# Mutational analysis of a minibinder against a DUF192 domain-containing protein

The target is a DUF192 domain-containing protein from Alcaligenaceae, and the sequence used may be a single domain of it: MKAPEPVRWRVARTPWQRLRGLLGRPPPAQGEAWWITPCRAVHTIGMSYAIDVVFLDAQGRVLRLVPAMPPWRMAWCPRAHSVAELAEGEARRLGWQPGTLVR

The starting design is a helical minibinder of 94 residues: EDLIEVFKEIFEEAMEELNKSGLSAKEKAQKLMILFGRVVTLLLNEEVDSDDEDAFKSVIRRVAEEFAKIVEKMDDPEVKKYLQEFIKMMLNFQ

The site comprises two target strand segments, A41 to H43 and M74 to W76, with their flanking loops and a nearby helix. Binder helix 2 runs across it. Binder M33 lies against target W72, I34 against target L23, I45 and G46, R38 against target L19, V40 against target M74, and T41 against target A41, V42 and H43. At the end of this helix, binder L44 meets target A41, and binder N45 hydrogen bonds to the backbone of target R40 and A41. Target R40 also forms hydrogen bonds with the backbone of binder L44, V48 and S50, and a salt bridge with binder D51. Binder E53, F56, I60 and F93 surround target W76, while F86 and M90 of binder helix 4 reach target I45 and M74, respectively.

All structures and binding changes described here are computational predictions, not experimental observations. Each variant is built on the running best, initially the starting design, and is compared with it.

## 1. F56Q

F56Q, in binder helix 3, sharply reduces predicted binding. The phenylalanine rests against target R40, W76 and P78, and with glutamine the binder cannot be placed reliably on the target. An aromatic ring suits the flat surfaces of tryptophan, proline and the arginine guanidinium group, and a flexible polar amide probably covers them poorly. The starting design is retained.

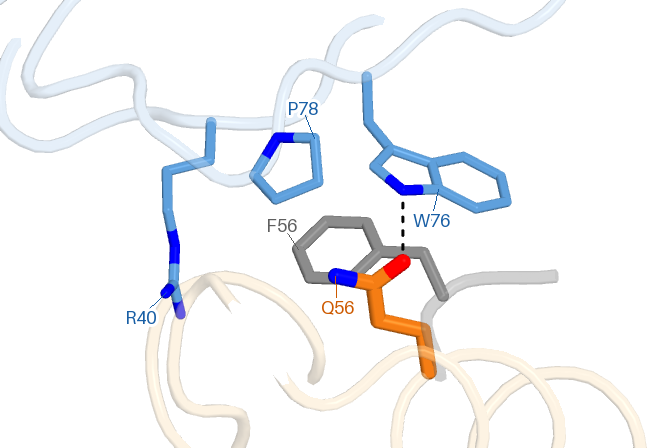
Binder F56Q, with the old side chain in gray, the new one in orange, and target R40, W76 and P78 in blue. Dashes in these pictures mark polar contacts in a single prediction; the discussion ignores those that don't recur across predictions.

## 2. I34Y+T41V+N45E+F86L

The variant I34Y+T41V+N45E+F86L ranks far worse and is discarded. Its bound geometry is uncertain, so any explanation rests on the original contacts. Glutamate lacks the hydrogen bond donor that N45 offers the backbone of target R40 and A41, and T41V removes a hydroxyl beside target H43. I34Y and F86L both reshape the surface that meets target I45. The four effects cannot be separated.

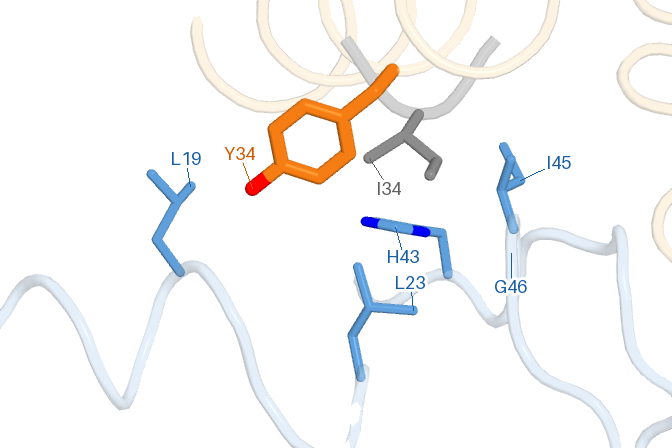
Binder I34Y, overlaid on the starting pose, near target L19, L23, H43, I45 and G46.

## 3. I34Y+E53W+F86W

I34Y+E53W+F86W underperforms the starting design in silico and is not kept. No dependable pose emerges. Binder I34 and F86 both contact target I45, so enlarging them together may crowd that loop. E53W also replaces a residue that hydrogen bonds to target W76. Added aromatic surface does not by itself make a better fit.

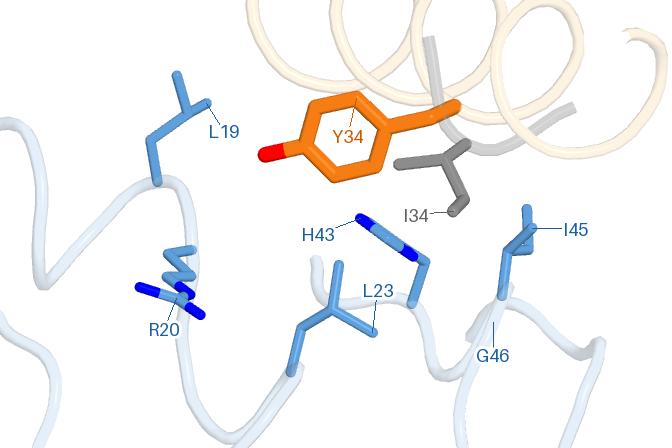
Binder I34Y, superimposed on the starting pose, with target L19, R20, L23, H43, I45 and G46.

## 4. I10L+M33S+I60V+M89D

Predicted affinity is much lower for I10L+M33S+I60V+M89D, leaving the running best as it was. The variant shortens binder M33, which contacts target W72, and binder I60, which contacts target W76. It also puts a charge at binder position 89, where methionine only grazes target W72 and R73. I10, in binder helix 1, has no steady target contact, so its mutation might act through the binder's own fold. Without a reliable pose, the contacts do not identify the cause.

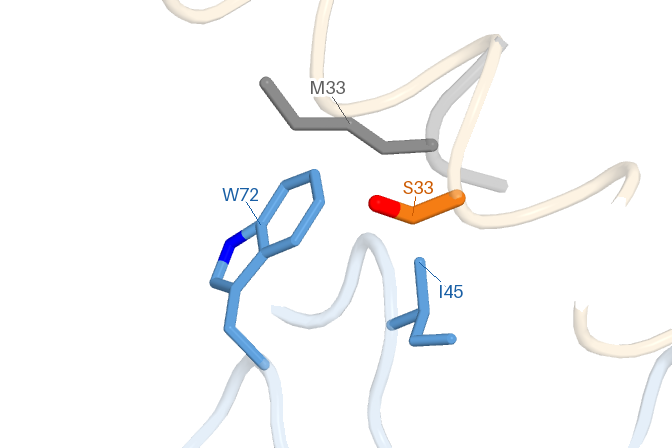
Binder M33S beside target I45 and W72.

## 5. M33K+V48I+E53D+F56L

M33K+V48I+E53D+F56L is predicted to be severely damaging and is dropped. The complex is poorly defined. F56L stays hydrophobic but removes the ring next to target W76, a plausible liability given variant 1. However, E53D also shortens a hydrogen bond partner of that tryptophan, and M33K brings a charge to target W72. Binder V48 engages target R40 through its backbone, which isoleucine could in principle still do.

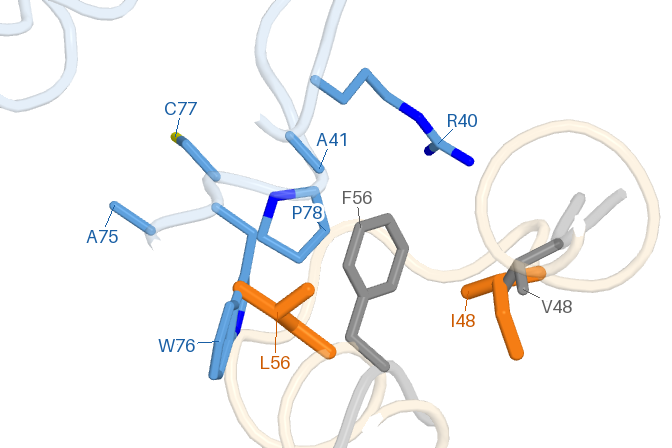
Binder F56L and V48I, placed on the starting pose, with target R40, A41 and A75 to P78.

## 6. I34M+D52W+M89Q

With I34M+D52W+M89Q, predicted binding is reduced, and the starting design stays. I34M exchanges a branched side chain for a more flexible one against target L23, I45 and G46, which may loosen the fit. The other binder positions are peripheral: D52 only brushes target P78, as M89 does target W72 and R73. The variant has no trustworthy pose from which to assign the loss.

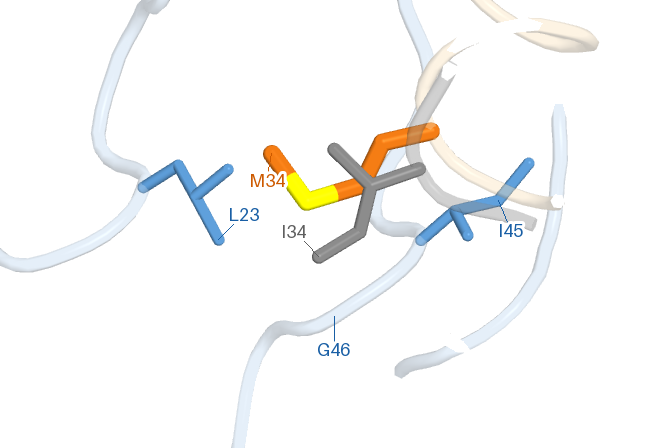
Binder I34M, overlaid on the starting pose, beside target L23, I45 and G46.

## 7. M33F+I34Y+N45W+F93L

M33F+I34Y+N45W+F93L ranks worse and is set aside. Its placement on the target is unresolved. Three aromatic residues enter binder helix 2 at positions that already touch the target, so crowding is possible. N45W also gives up the amide that bonds to the backbone of target R40 and A41, and F93L alters a contact with target W76. None of these mutations is isolated here.

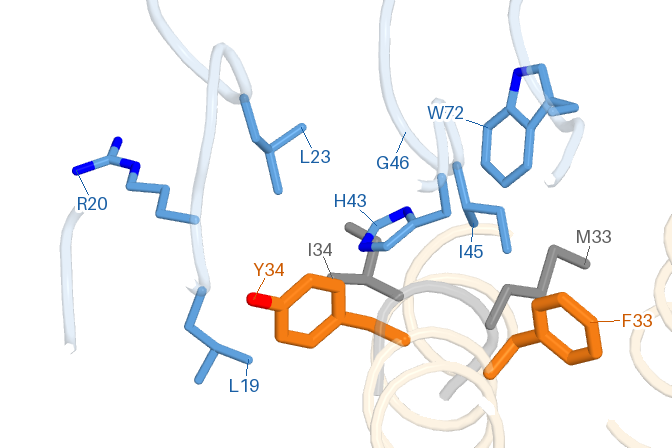
Binder I34Y and M33F, superimposed on the starting pose, near target residues including L23, I45, G46 and W72.

## 8. M33I+E53W+F56S+F86I

The combination M33I+E53W+F56S+F86I underperforms by a wide margin in silico and is rejected. No convincing complex is obtained. Serine is too small to span target R40, W76 and P78 as binder F56 does, and the outcome is consistent with that of F56Q. The other mutations disturb contacts with target W72, W76 and I45 and may also contribute.

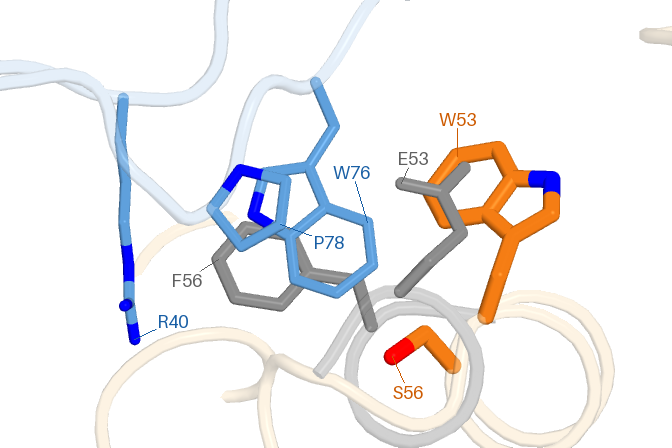
Binder F56S and E53W with target R40, W76 and P78.

## 9. S50W+D51L+E53Y

S50W+D51L+E53Y gives far lower predicted affinity, so the starting design remains the running best. D51L removes the carboxylate that pairs with target R40, and E53Y replaces a hydrogen bond partner of target W76. S50W adds bulk where the binder backbone meets target R40. Large side chains might also distort this polar loop and the start of helix 3, but the pose is too uncertain to tell.

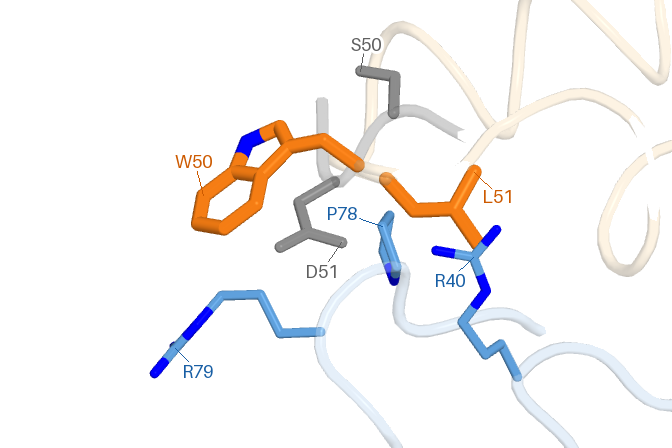
Binder D51L and S50W, placed on the starting pose, near target R40, P78 and R79.

## 10. F93N

F93N, near the binder's C terminus, improves predicted binding and becomes the running best. The phenylalanine lies against target W76, whereas the asparagine only skims target R73. Other residues take up the contact: binder L44 and A55 now meet target W76, and binder F56 reaches target A75, although binder N45 loses touch with target C39. Removing a bulky group from the tail may let helices 2 and 3 settle around the tryptophan. A residue can therefore contact the target without being the best choice for its position.

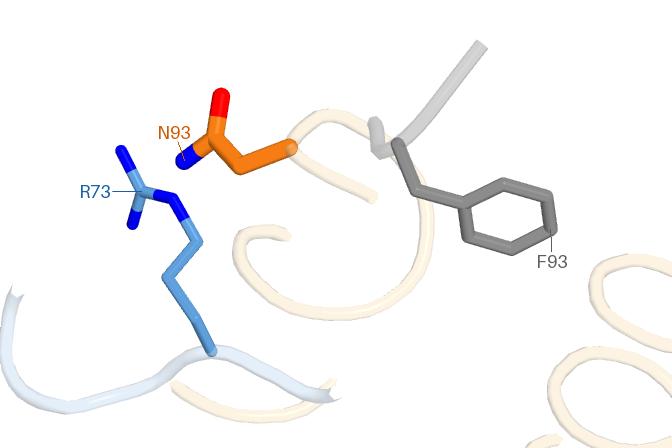
Binder F93N near target R73, with the previous binder overlaid on the new pose.

## 11. L44Q

Added to the F93N design, L44Q is predicted to be highly damaging and is not carried forward. The leucine touches target A41 and W76, and its backbone hydrogen bonds to target R40. The variant has no well-defined pose. Since glutamine offers the same backbone groups, the likely cause is a polar side chain placed between a methyl group and an indole ring.

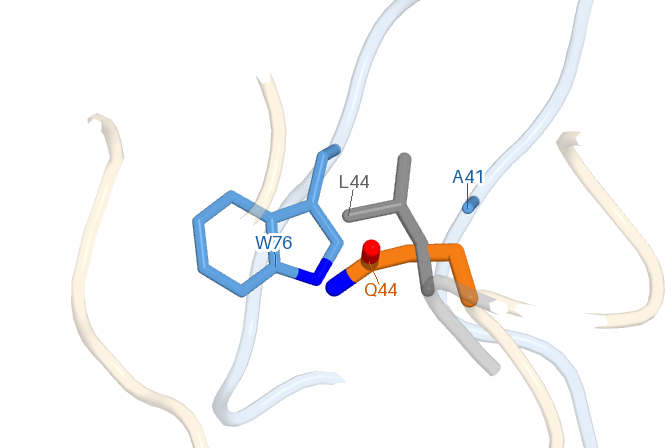
Binder L44Q with target A41 and W76.

## 12. G37V+R38Q+L44Q

G37V+R38Q+L44Q ranks far below the F93N design, which is retained. The binder again lacks a reliable placement, and L44Q could account for the loss alone. Binder G37 makes glancing contact with target H43, I45 and M74, so valine may have little room, while R38Q changes the residue lying on target L19. Neither can be judged separately in this background.

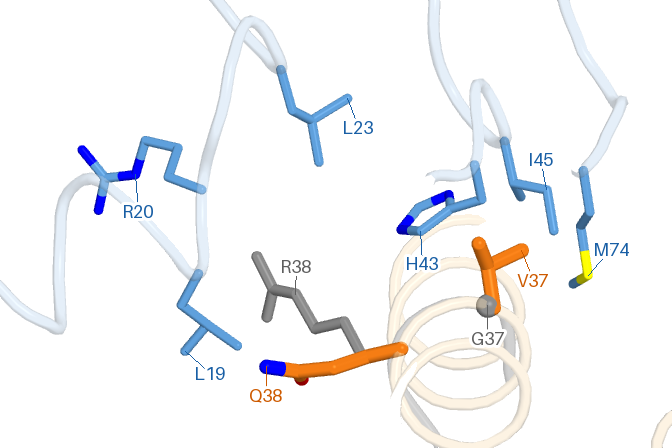
Binder R38Q and G37V, overlaid on the preceding pose, near target L19, R20, L23, H43, I45 and M74.

## 13. R38E

R38E leaves predicted binding essentially unchanged and is not adopted. Like the arginine, the glutamate contacts target L19, and it adds a salt bridge to target R18 as well as packing and a hydrogen bond with target H43. Binder Q30 and I34 gain contacts with target L23 and L22, respectively. In exchange, binder N45 no longer rests on target A41, and binder Q94 loses a hydrogen bond to the backbone of target M74. An acid suits this arginine-rich part of the target, but the gains and losses may cancel.

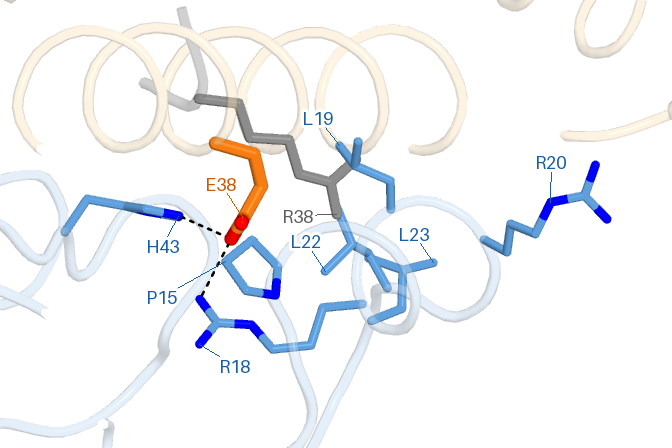
Binder R38E among target residues including R18, L19, R20 and H43.

## 14. M33W

Predicted affinity falls steeply with M33W, and the F93N design remains the running best. Binder M33 lies against target W72, and tryptophan might seem able to stack there, yet no credible pose results. The large, rigid indole probably does not fit the space that a flexible methionine occupies, whether against the target or within the binder.

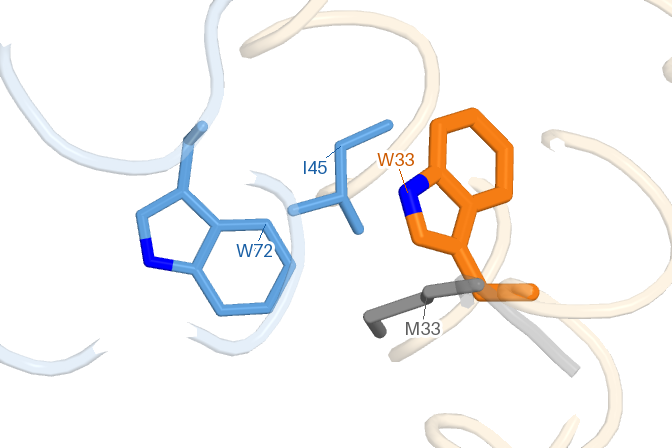
Binder M33W, superimposed on the preceding pose, beside target I45 and W72.

## 15. R38E+E47V+I60V+M89D

R38E+E47V+I60V+M89D outperforms the running best in silico, and all four mutations are carried forward with F93N. Binder E38 forms a salt bridge with target R20 and touches target H43, replacing the arginine's contact with target L19. M89D trades contact with target W72 for a salt bridge to target R73. Binder position 60 lies on target M74 both before and after, and position 47 has no steady target contact in either form. Binder N45 regains target C39, while binder F56 loses target A75.

Pairing acids with two separate target arginines is a plausible source of the gain. R38E alone is merely tolerated, so the improvement appears to need at least one other mutation. I60V and M89D also occur in variant 4, which shows that a poor combination does not rule out its members.

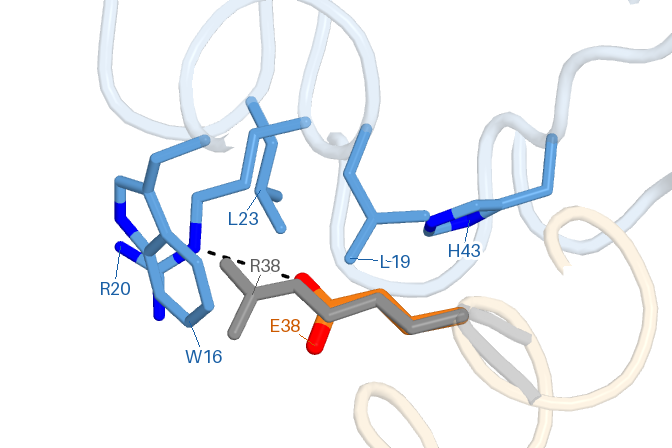
Binder R38E with target W16, L19, R20, L23 and H43.

## 16. Q30K+M33S+A55V

Q30K+M33S+A55V greatly improves predicted binding and becomes the running best. Binder Q30 only grazes target G46 and W72, whereas K30 sits against target G46. Binder S33 keeps the contact with target W72 despite its smaller size, and V55 keeps that with target W76 while offering more nonpolar surface.

The partners change little, so the contacts do not fully explain the size of the gain. Serine may leave target W72 more room, in keeping with the result for M33W, and valine may cover target W76 better. No mutation can be credited alone, and the presence of M33S in variant 4 suggests that context matters.

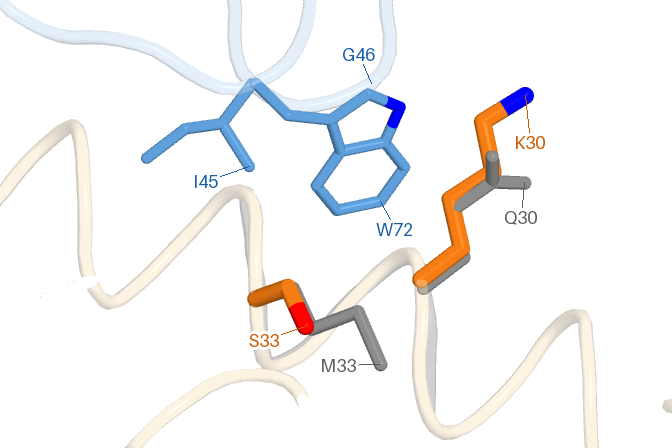
Binder Q30K and M33S near target I45, G46 and W72.

## Final design

The best design overall is variant 16, which carries Q30K+M33S+R38E+E47V+A55V+I60V+M89D+F93N. It ranks far better than the starting design, and its interface is predicted with confidence.

Final sequence: EDLIEVFKEIFEEAMEELNKSGLSAKEKAKKLSILFGEVVTLLLNEVVDSDDEDVFKSVVRRVAEEFAKIVEKMDDPEVKKYLQEFIKDMLNNQ

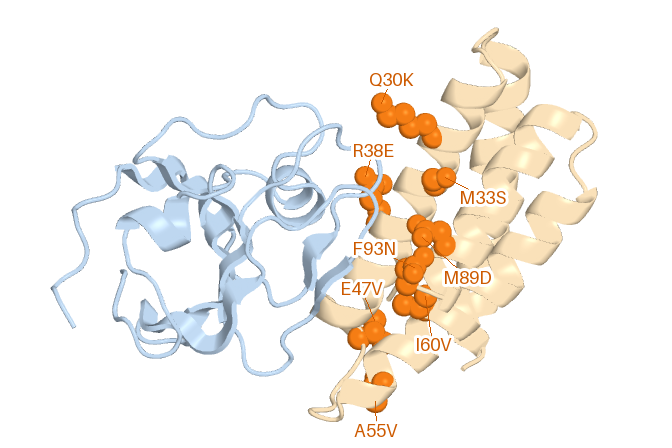
The final complex, with the target in pale blue, the binder in pale orange, and side chains that differ from the start as orange spheres.

## What the target favors

The predictions favor a hydrophobic core over target A41, M74 and W76. The clearest evidence is for leucine at binder position 44 and phenylalanine at 56, with valines at 40, 55 and 60 completing the patch. Binder I34 and F86 cover target I45, binder T41 lies along the adjoining strand, and target R40 is engaged by binder N45 and the backbone of L44 and V48. Binder positions 34, 41, 45, 48 and 86 change only in combinations, so their individual needs are less certain.

At the rim, the better-ranked designs place acids at binder positions 38 and 89, opposite target R20 and R73, and asparagine instead of phenylalanine at 93. The best also has lysine at binder position 30 and a small serine at 33, next to target G46 and W72, respectively.

The predictions argue against polar replacements such as glutamine at binder positions 44 and 56, and against tryptophan at 33. More tentatively, they disfavor adding several bulky aromatics to positions that already touch the target.